Reading a nanobody interface on hemerythrin

The surface this nanobody comes to cover on hemerythrin from Rhodospirillales is mostly helical, with a short stretch of loop. Every structure and every effect on binding described here comes from computation, not experiment.

Target sequence: MPLIQWTDDFLIGHTAIDYDHQMLVNITNQVYDMKNAPKVSNAQIGQCMKQLVDYVERHFRREEEIFGATDYPLTDSHKKMHRDLEKVAREIYDLYRREPDLLNFGEVTEFLKRWLLDHILKHDMGYKPYLKG

Starting nanobody: QVQLQESGGGLVQPGGSLRLSCAASGSDLSTLINGWYRQAPGKQRELVAAISLGGKTYYADSVKGRFTISRDNAKNTVYLQMNSLKPEDTAVYYCTALSLREFRRYWGQGTQVTVSS

Predicted starting complex, target first:
């Protein structure tokens, strides 16, 4: 069972955004699966976490360009939310890189799941009506 | 909402000691990953010490053996004991708490530590 099961309920209806959301789900599931794998090193897990954080940052910039070109009224507050999430994600990665034992990895992946689902299903759906050309 | 209040900073001679305190309100520190960061003028903020939910500690190489982080859950307070202080330790020290549940880091306002003759 993957940590996050993708469904069409996640679709925003924009090709680039939907691809990014699917990739974020896939990478998050990869990080979760590595925790349960018997022969995966902390370095390998750290590399996957770096990939996730880097992808999140690129995705948020693409997403902001897309909804920022619309009449979406919450553009500024949504961008601020992205900056706050990026900072926490980067700090968690940095803590893991420096000292993996400071983090309960099961709790980290469960919170990433909750955060990702809540962000997509609650906050990103807010700009969906404004994407109409 | 977690609030953090640092105290104990000040001016001290090289080789001296200071004890920083960070009192928390709004949540139990025992449910958070606690730490101290510092920022010297013109430098990036750096992690100095951290203590996990289970009490495991981390220290930056530059302070290992001289600094000790501890937590008093009854007082909801985190401490940083700083011994054998050097001019290089001069910085603003920030108490932090990381909530994995909220996916959020809280910061104190900072306390100045100056190591100078």
């Amino acid at each position: 069972m993957p940590l996050i099961q993708w469904t069409d309920d996640f679709l925003i209806g924009h090709t680039a955004i939907d691809y990014d959301h699917q990739m974020l789900v896939n990478i998050t599931n990869q990080v979760y699966d590595m925790k349960n794998a018997p022969k995966v090193s902390n370095a390998q897990i750290g590399q996957c976490m770096k990939q996730l954080v880097d992808y999140v940052e690129r995705h948020f910039r693409r997403e902001e360009e897309i909804f920022g070109a619309t009449d979406y009224p919450l553009t500024d507050s949504h961008k601020k939310m992205h900056r706050d999430l990026e900072k926490v994600a980067r700090e968690i990665y940095d803590l893991y890189r420096r000292e993996p034992d400071l983090l309960n990895f099961g709790e980290v992946t469960e919170f990433l799941k909750r955060w990702l689902l809540d962000h997509i299903l609650k906050h990103d759906m807010g700009y969906k009506p404004y994407l109409k050309g | 909402q977690v609030q953090l209040q640092e105290s104990g900073g000040g001016l001290v001679q090289p080789g001296g000691s200071l004890r920083l305190s960070c009192a928390a309100s709004g949540s139990d520190l025992s449910t958070l990953i606690n730490g101290w960061y510092r920022q010297a003028p013109g430098k990036q903020r750096e992690l100095v010490a951290a203590i996990s939910l289970g009490g495991k500690t981390y220290y930056a190489d530059s302070v290992k053996g001289r600094f000790t982080i501890s937590r008093d859950n009854a007082k909801n307070t985190v401490y940083l004991q700083m011994n054998s202080l050097k001019p290089e330790d001069t910085a603003v020290y920030y108490c932090t708490a990381l909530s994995l549940r909220e996916f959020r880091r809280y910061w104190g306002q900072g306390t100045q530590v100056t190591v100078s003759s």

Residues are numbered sequentially along each chain, not by an antibody scheme. Mutations are always in the binder, and each mutant is built from and compared with the reference, the best design so far. The first reference is the starting nanobody, which has no reliably modelled position on the target.

1. Q: Does L100F/R101V, in CDR3, leave binding unchanged? A: No, predicted binding goes down. The mutant adds an aromatic ring and removes a positive charge, but neither design settles into a dependable pose, so contacts cannot explain the drop.

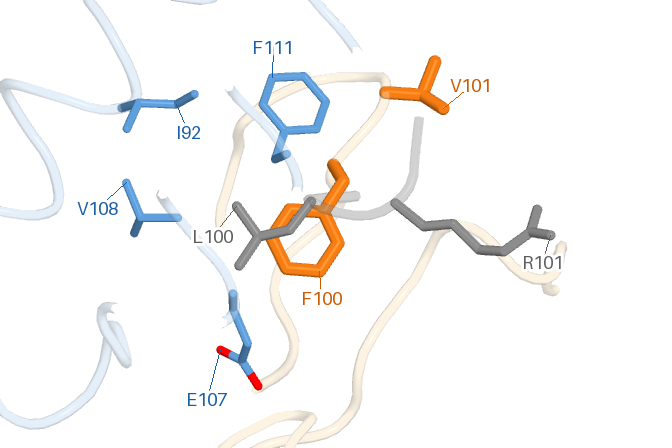
L100F/R101V near target I92, E107, V108 and F111, with old side chains in gray, new ones in orange and target residues in blue. The close-ups each come from a single predicted structure, whose polar contacts are dashed; the description keeps to bonds found in a majority of the models.

2. Q: Should S52N, in CDR2, be avoided? A: No, it boosts predicted binding. A defined pose emerges, in which N52 hydrogen-bonds to the backbone of target D101 and L102 and rests against L102. Asparagine reaches farther than serine, and its amide plausibly anchors CDR2 to these main-chain groups. This mutant becomes the reference.

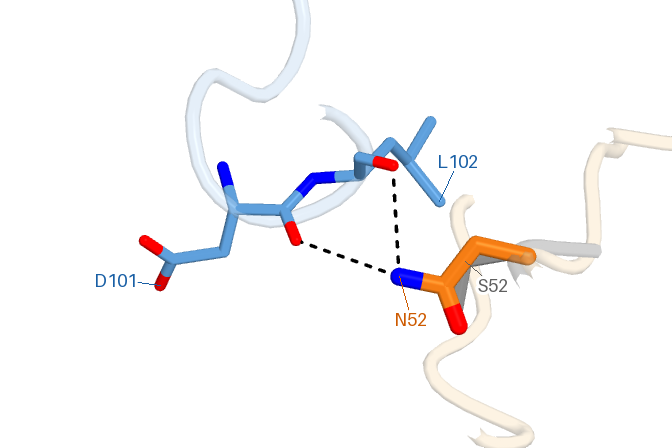
S52N beside target D101 and L102.

3. Q: How does L98M, in CDR3, compare with the reference? A: It is predicted to underperform by a wide margin. Binder L98 only grazes target V88, I92 and L95, yet with methionine the pose becomes uncertain. Such light contacts hardly explain the loss, though branched leucine may support the loop better than a flexible chain does.

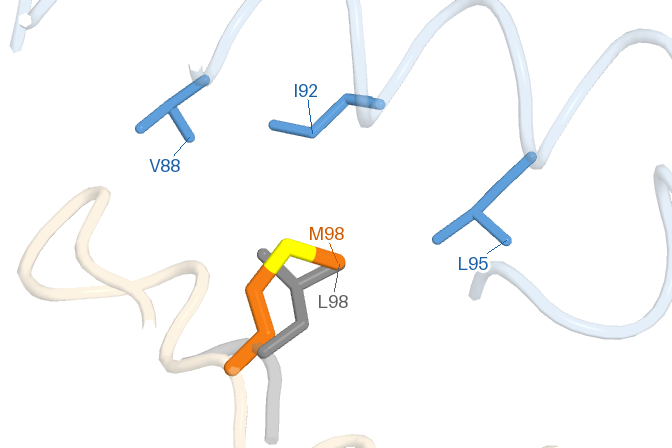
L98M near target V88, I92 and L95.

4. Q: If we make N52V/L100F/F103W, do we lose affinity? A: Yes, predicted affinity falls sharply, and no reliable pose remains. Valine cannot form the side-chain hydrogen bonds of N52. In CDR3, L100 lies against target V108 and F111, and F103 against target L85, V88, A89, I92 and L112, so larger side chains may crowd this nonpolar patch. Any of the three mutations could be responsible.

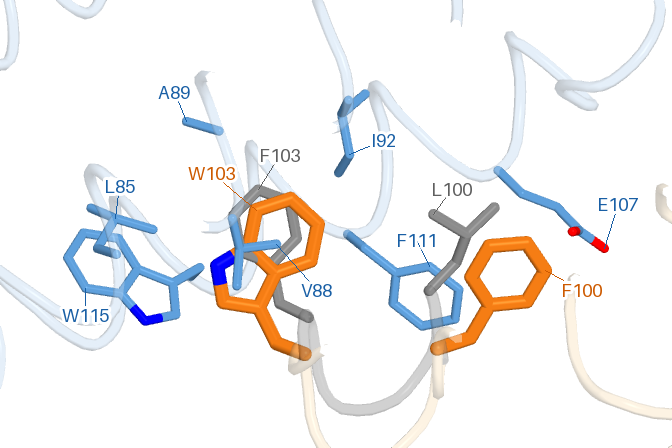
L100F and F103W overlaid on the reference pose, near target L85, V88, I92, F111 and W115.

5. Q: Following N52W/R101H, how does the binder compare with the reference? A: It is predicted to bind far worse, with no clear placement. Tryptophan puts a bulky ring where the small amide meets the target backbone, while histidine shortens the side chain that leans on target F111. Their effects cannot be separated.

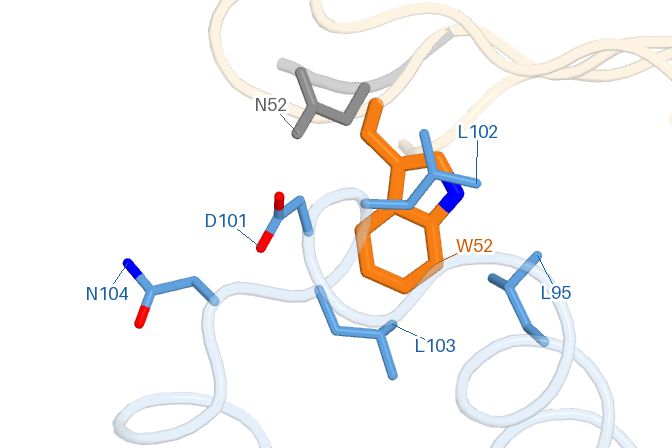
N52W overlaid on the reference pose, near target L95, D101, L102 and L103.

6. Q: Could you tell me whether N52I/R104V weakens or strengthens the binder's grip? A: It greatly weakens the predicted grip and leaves the pose unresolved. Binder R104, in CDR3, merely brushes target V88, so losing the N52 hydrogen bonds to the target backbone is the likelier cause. That fits valine and tryptophan too, although none of these replacements is tested alone.

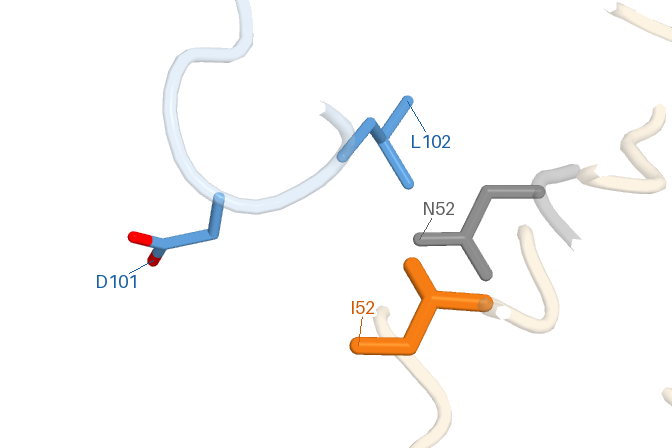
N52I beside target D101 and L102.

7. Q: Does L100I/F103E leave binding unchanged? A: No, predicted binding goes up. I100 keeps leucine's contacts with target V108 and F111 and adds I92 and E107. E103 gives up phenylalanine's nonpolar contacts, instead lying against target F111 and forming a salt bridge with target R114. Binder I33 also meets target L103. Better nonpolar fit, the charge pair or both may explain the gain, and both mutations enter the reference.

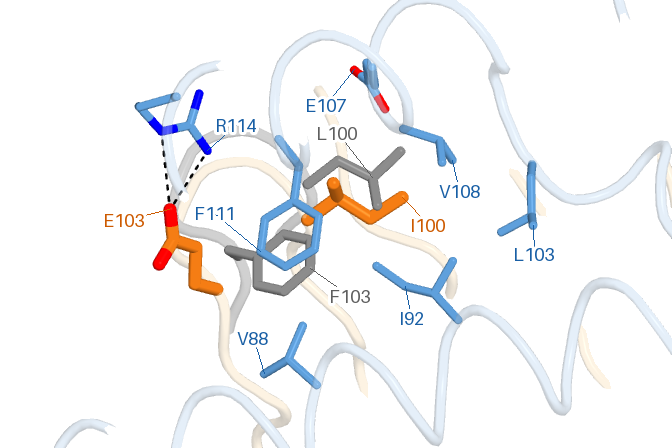
L100I/F103E among target I92, E107, V108, F111 and R114.

8. Q: Should R101P be avoided? A: Yes, predicted binding drops steeply. In the reference, the backbone of binder R101 hydrogen-bonds to target R114, whereas the mutant has no trustworthy pose. Proline restricts backbone angles and lacks an amide hydrogen, so it may disturb that bond or the shape of CDR3.

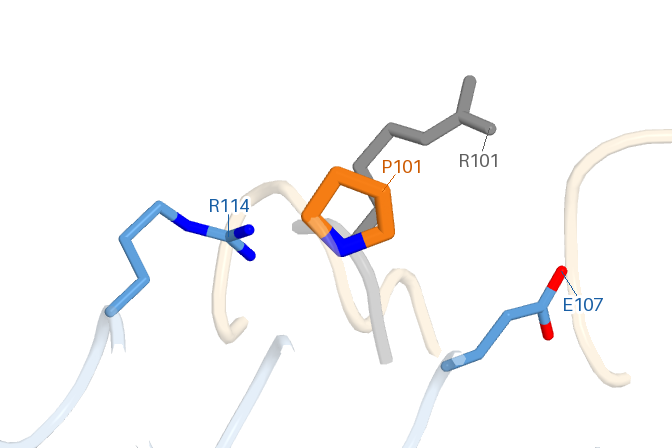
R101P near target E107 and R114.

9. Q: How does S99N, in CDR3, measure up to the reference? A: It is predicted to fall far short, and the model can no longer place it with confidence. Binder S99 has no consistent contact with the target, so the interface offers no explanation. A small side chain may be needed within the loop itself.

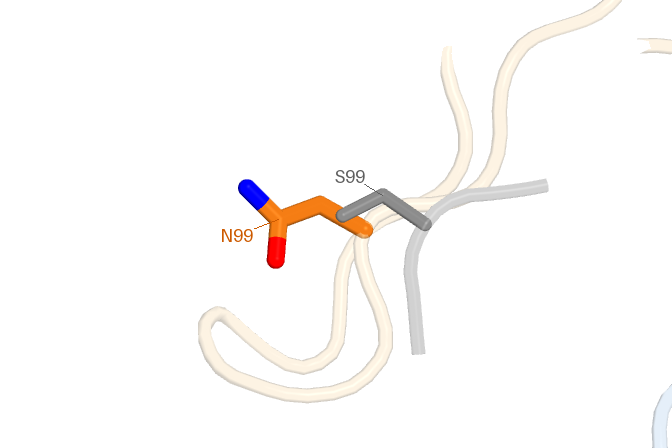
S99N, with no target residue close enough to be drawn.

10. Q: If we make K56R/R104A/R105L, do we lose affinity? A: No, predicted affinity rises greatly. In CDR2, K56 simply rests against target E99 and D101, while R56 forms salt bridges with both, as suits its broad, charged tip. A104 grazes target V88 just as arginine did. In CDR3, L105 gives up arginine's salt bridge to target E91 but still presses against that residue. Binder Y37, in the framework, now touches and hydrogen-bonds to E91, and binder L98 meets it too, while the I33 contact with target L103 disappears. The new polar contacts plausibly drive the gain, but no mutation can claim it alone. All three are carried forward.

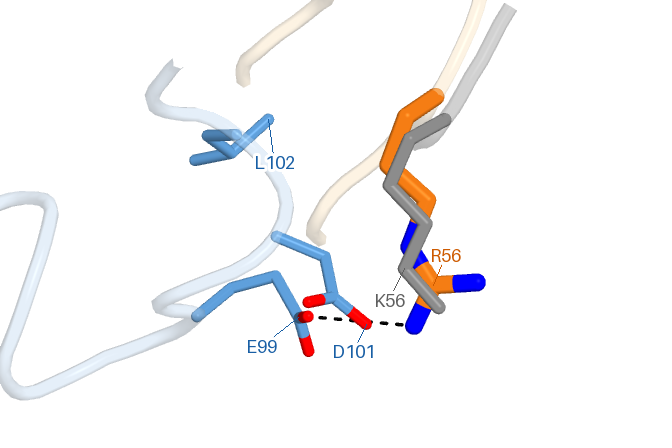
K56R beside target E99, D101 and L102.

11. Q: Following T96V/E103L, how does the binder compare with the reference? A: It is predicted to bind comparably. At the base of CDR3, V96 loses threonine's faint touch on target E91. E103, whose only steady partner is now target F111, gives way to a leucine against target L85, V88, L112 and W115. Binder L98 shifts from target E91 to I92, and target F111 gains binder R101 but loses I100. Gains and losses seem to cancel, and the reference stays.

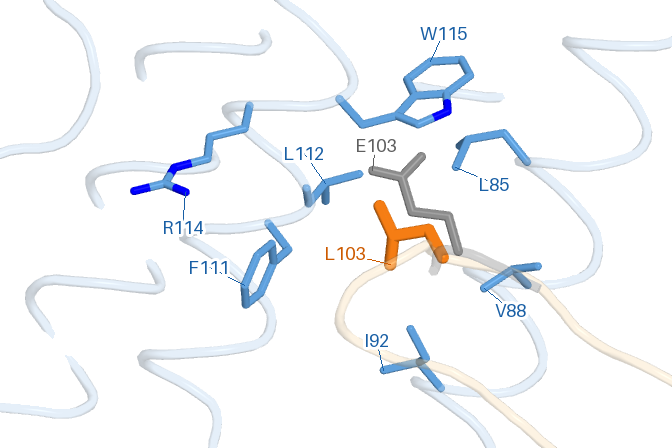
E103L among target L85, V88, F111, L112 and W115.

12. Q: Would you say G54N/E103K/A104S weakens or strengthens the grip? A: It weakens the predicted grip considerably, although the contacts at these positions barely change. Position 54, in CDR2, still has no steady partner, K103 lies against target F111, and S104 skims target V88. Lysine may be repelled by nearby target R114, or CDR2 may need glycine's flexibility, but neither idea is tested separately.

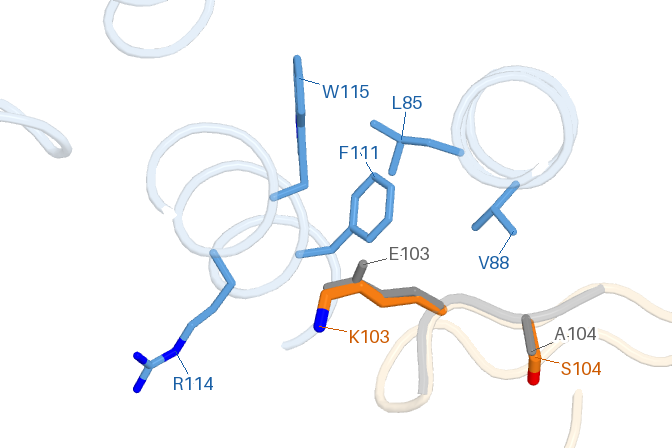
E103K and A104S near target V88, F111 and R114.

13. Q: Does L98I/L105R leave binding unchanged? A: No, predicted binding goes far down, and the pose is lost. Both binder leucines rest against target E91 in the reference. Arginine at 105 is compatible with earlier poses, so suspicion leans toward isoleucine, which branches closer to the backbone. That would echo the result for L98M, though arginine may also disrupt the newer arrangement around E91.

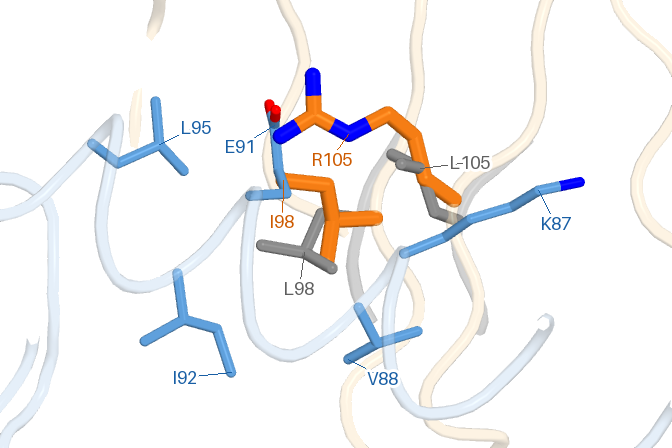
L98I/L105R overlaid on the reference pose, near target K87, V88, E91, I92 and L95.

14. Q: Should E103Y be avoided? A: Yes, predicted binding drops. Tyrosine keeps the contact with target F111, adds R114 and W115, and hydrogen-bonds to the W115 backbone, so more contact need not mean a better design. The contacts do not explain the loss, though the rigid ring may fit the current pose less comfortably than glutamate.

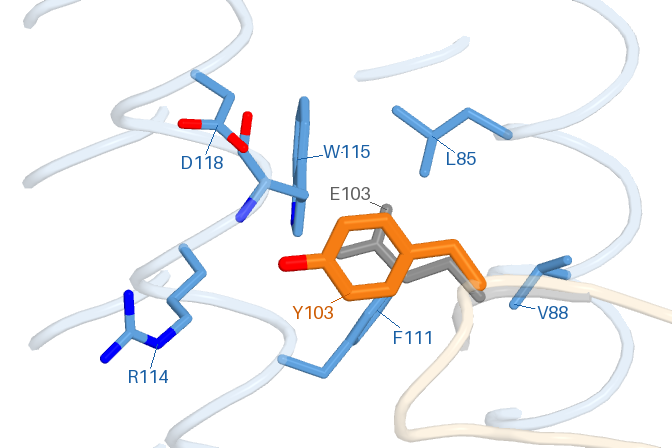
E103Y near target F111, R114 and W115.

15. Q: How does R56M/I100F/L105M fare against the reference? A: It is predicted to do much worse, with no dependable pose. M56 cannot form salt bridges with target E99 and D101, F100 may crowd the space by target I92, V108 and F111, and M105 brings a more flexible chain to target E91. Every mutant with F100 fares poorly, but always alongside other mutations.

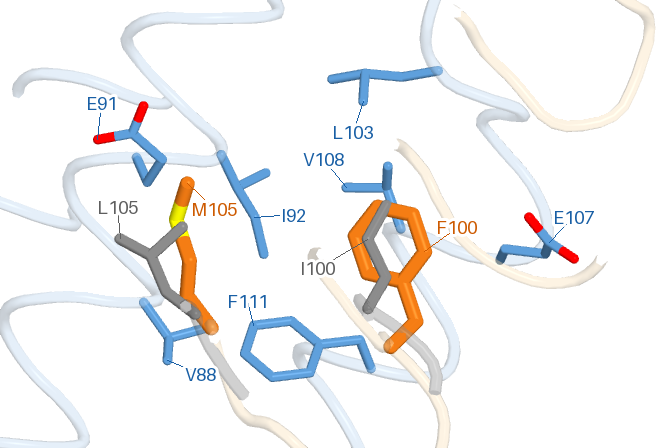
I100F and L105M near target E91, I92, V108 and F111.

The best design overall is mutant 10, which carries S52N/K56R/L100I/F103E/R104A/R105L. It has a confidently modelled interface and is predicted to bind far better than the start.

Final nanobody: QVQLQESGGGLVQPGGSLRLSCAASGSDLSTLINGWYRQAPGKQRELVAAINLGGRTYYADSVKGRFTISRDNAKNTVYLQMNSLKPEDTAVYYCTALSIREEALYWGQGTQVTVSS

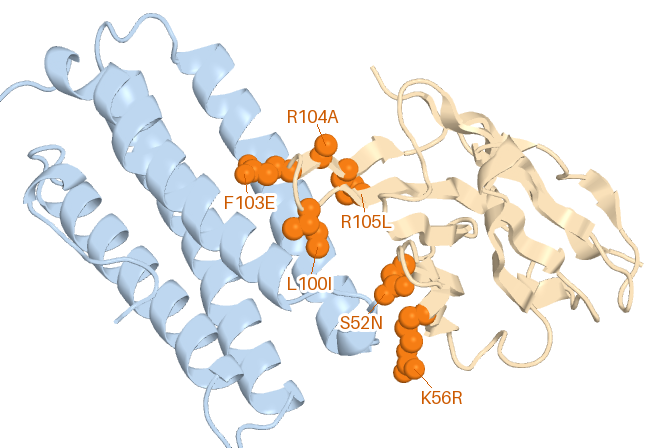
The final complex, with the target in pale blue, the binder in pale orange and side chains that differ from the start as orange spheres.

Against this target, the predictions favor polar anchors in CDR2: asparagine at 52 for the backbone of target D101 and L102, and arginine at 56 for acidic target E99 and D101. Around them, binder A50 and Y58 cover target L102, Y58 also reaches target R98 and E99, and framework L47 meets target R98. Target E91 is best served by a hydrogen bond from binder Y37, with leucines at 98 and 105 alongside. Binder position 100 suits a branched aliphatic side chain such as isoleucine against target I92, E107, V108 and F111, while 103 accepts glutamate and apparently leucine.

The predictions argue against methionine at binder position 98, asparagine at 99, proline at 101 and tyrosine at 103. With less certainty, because these mutations come in combinations, they also disfavor replacing N52 or R56, or placing isoleucine at 98, phenylalanine at 100 or lysine at 103.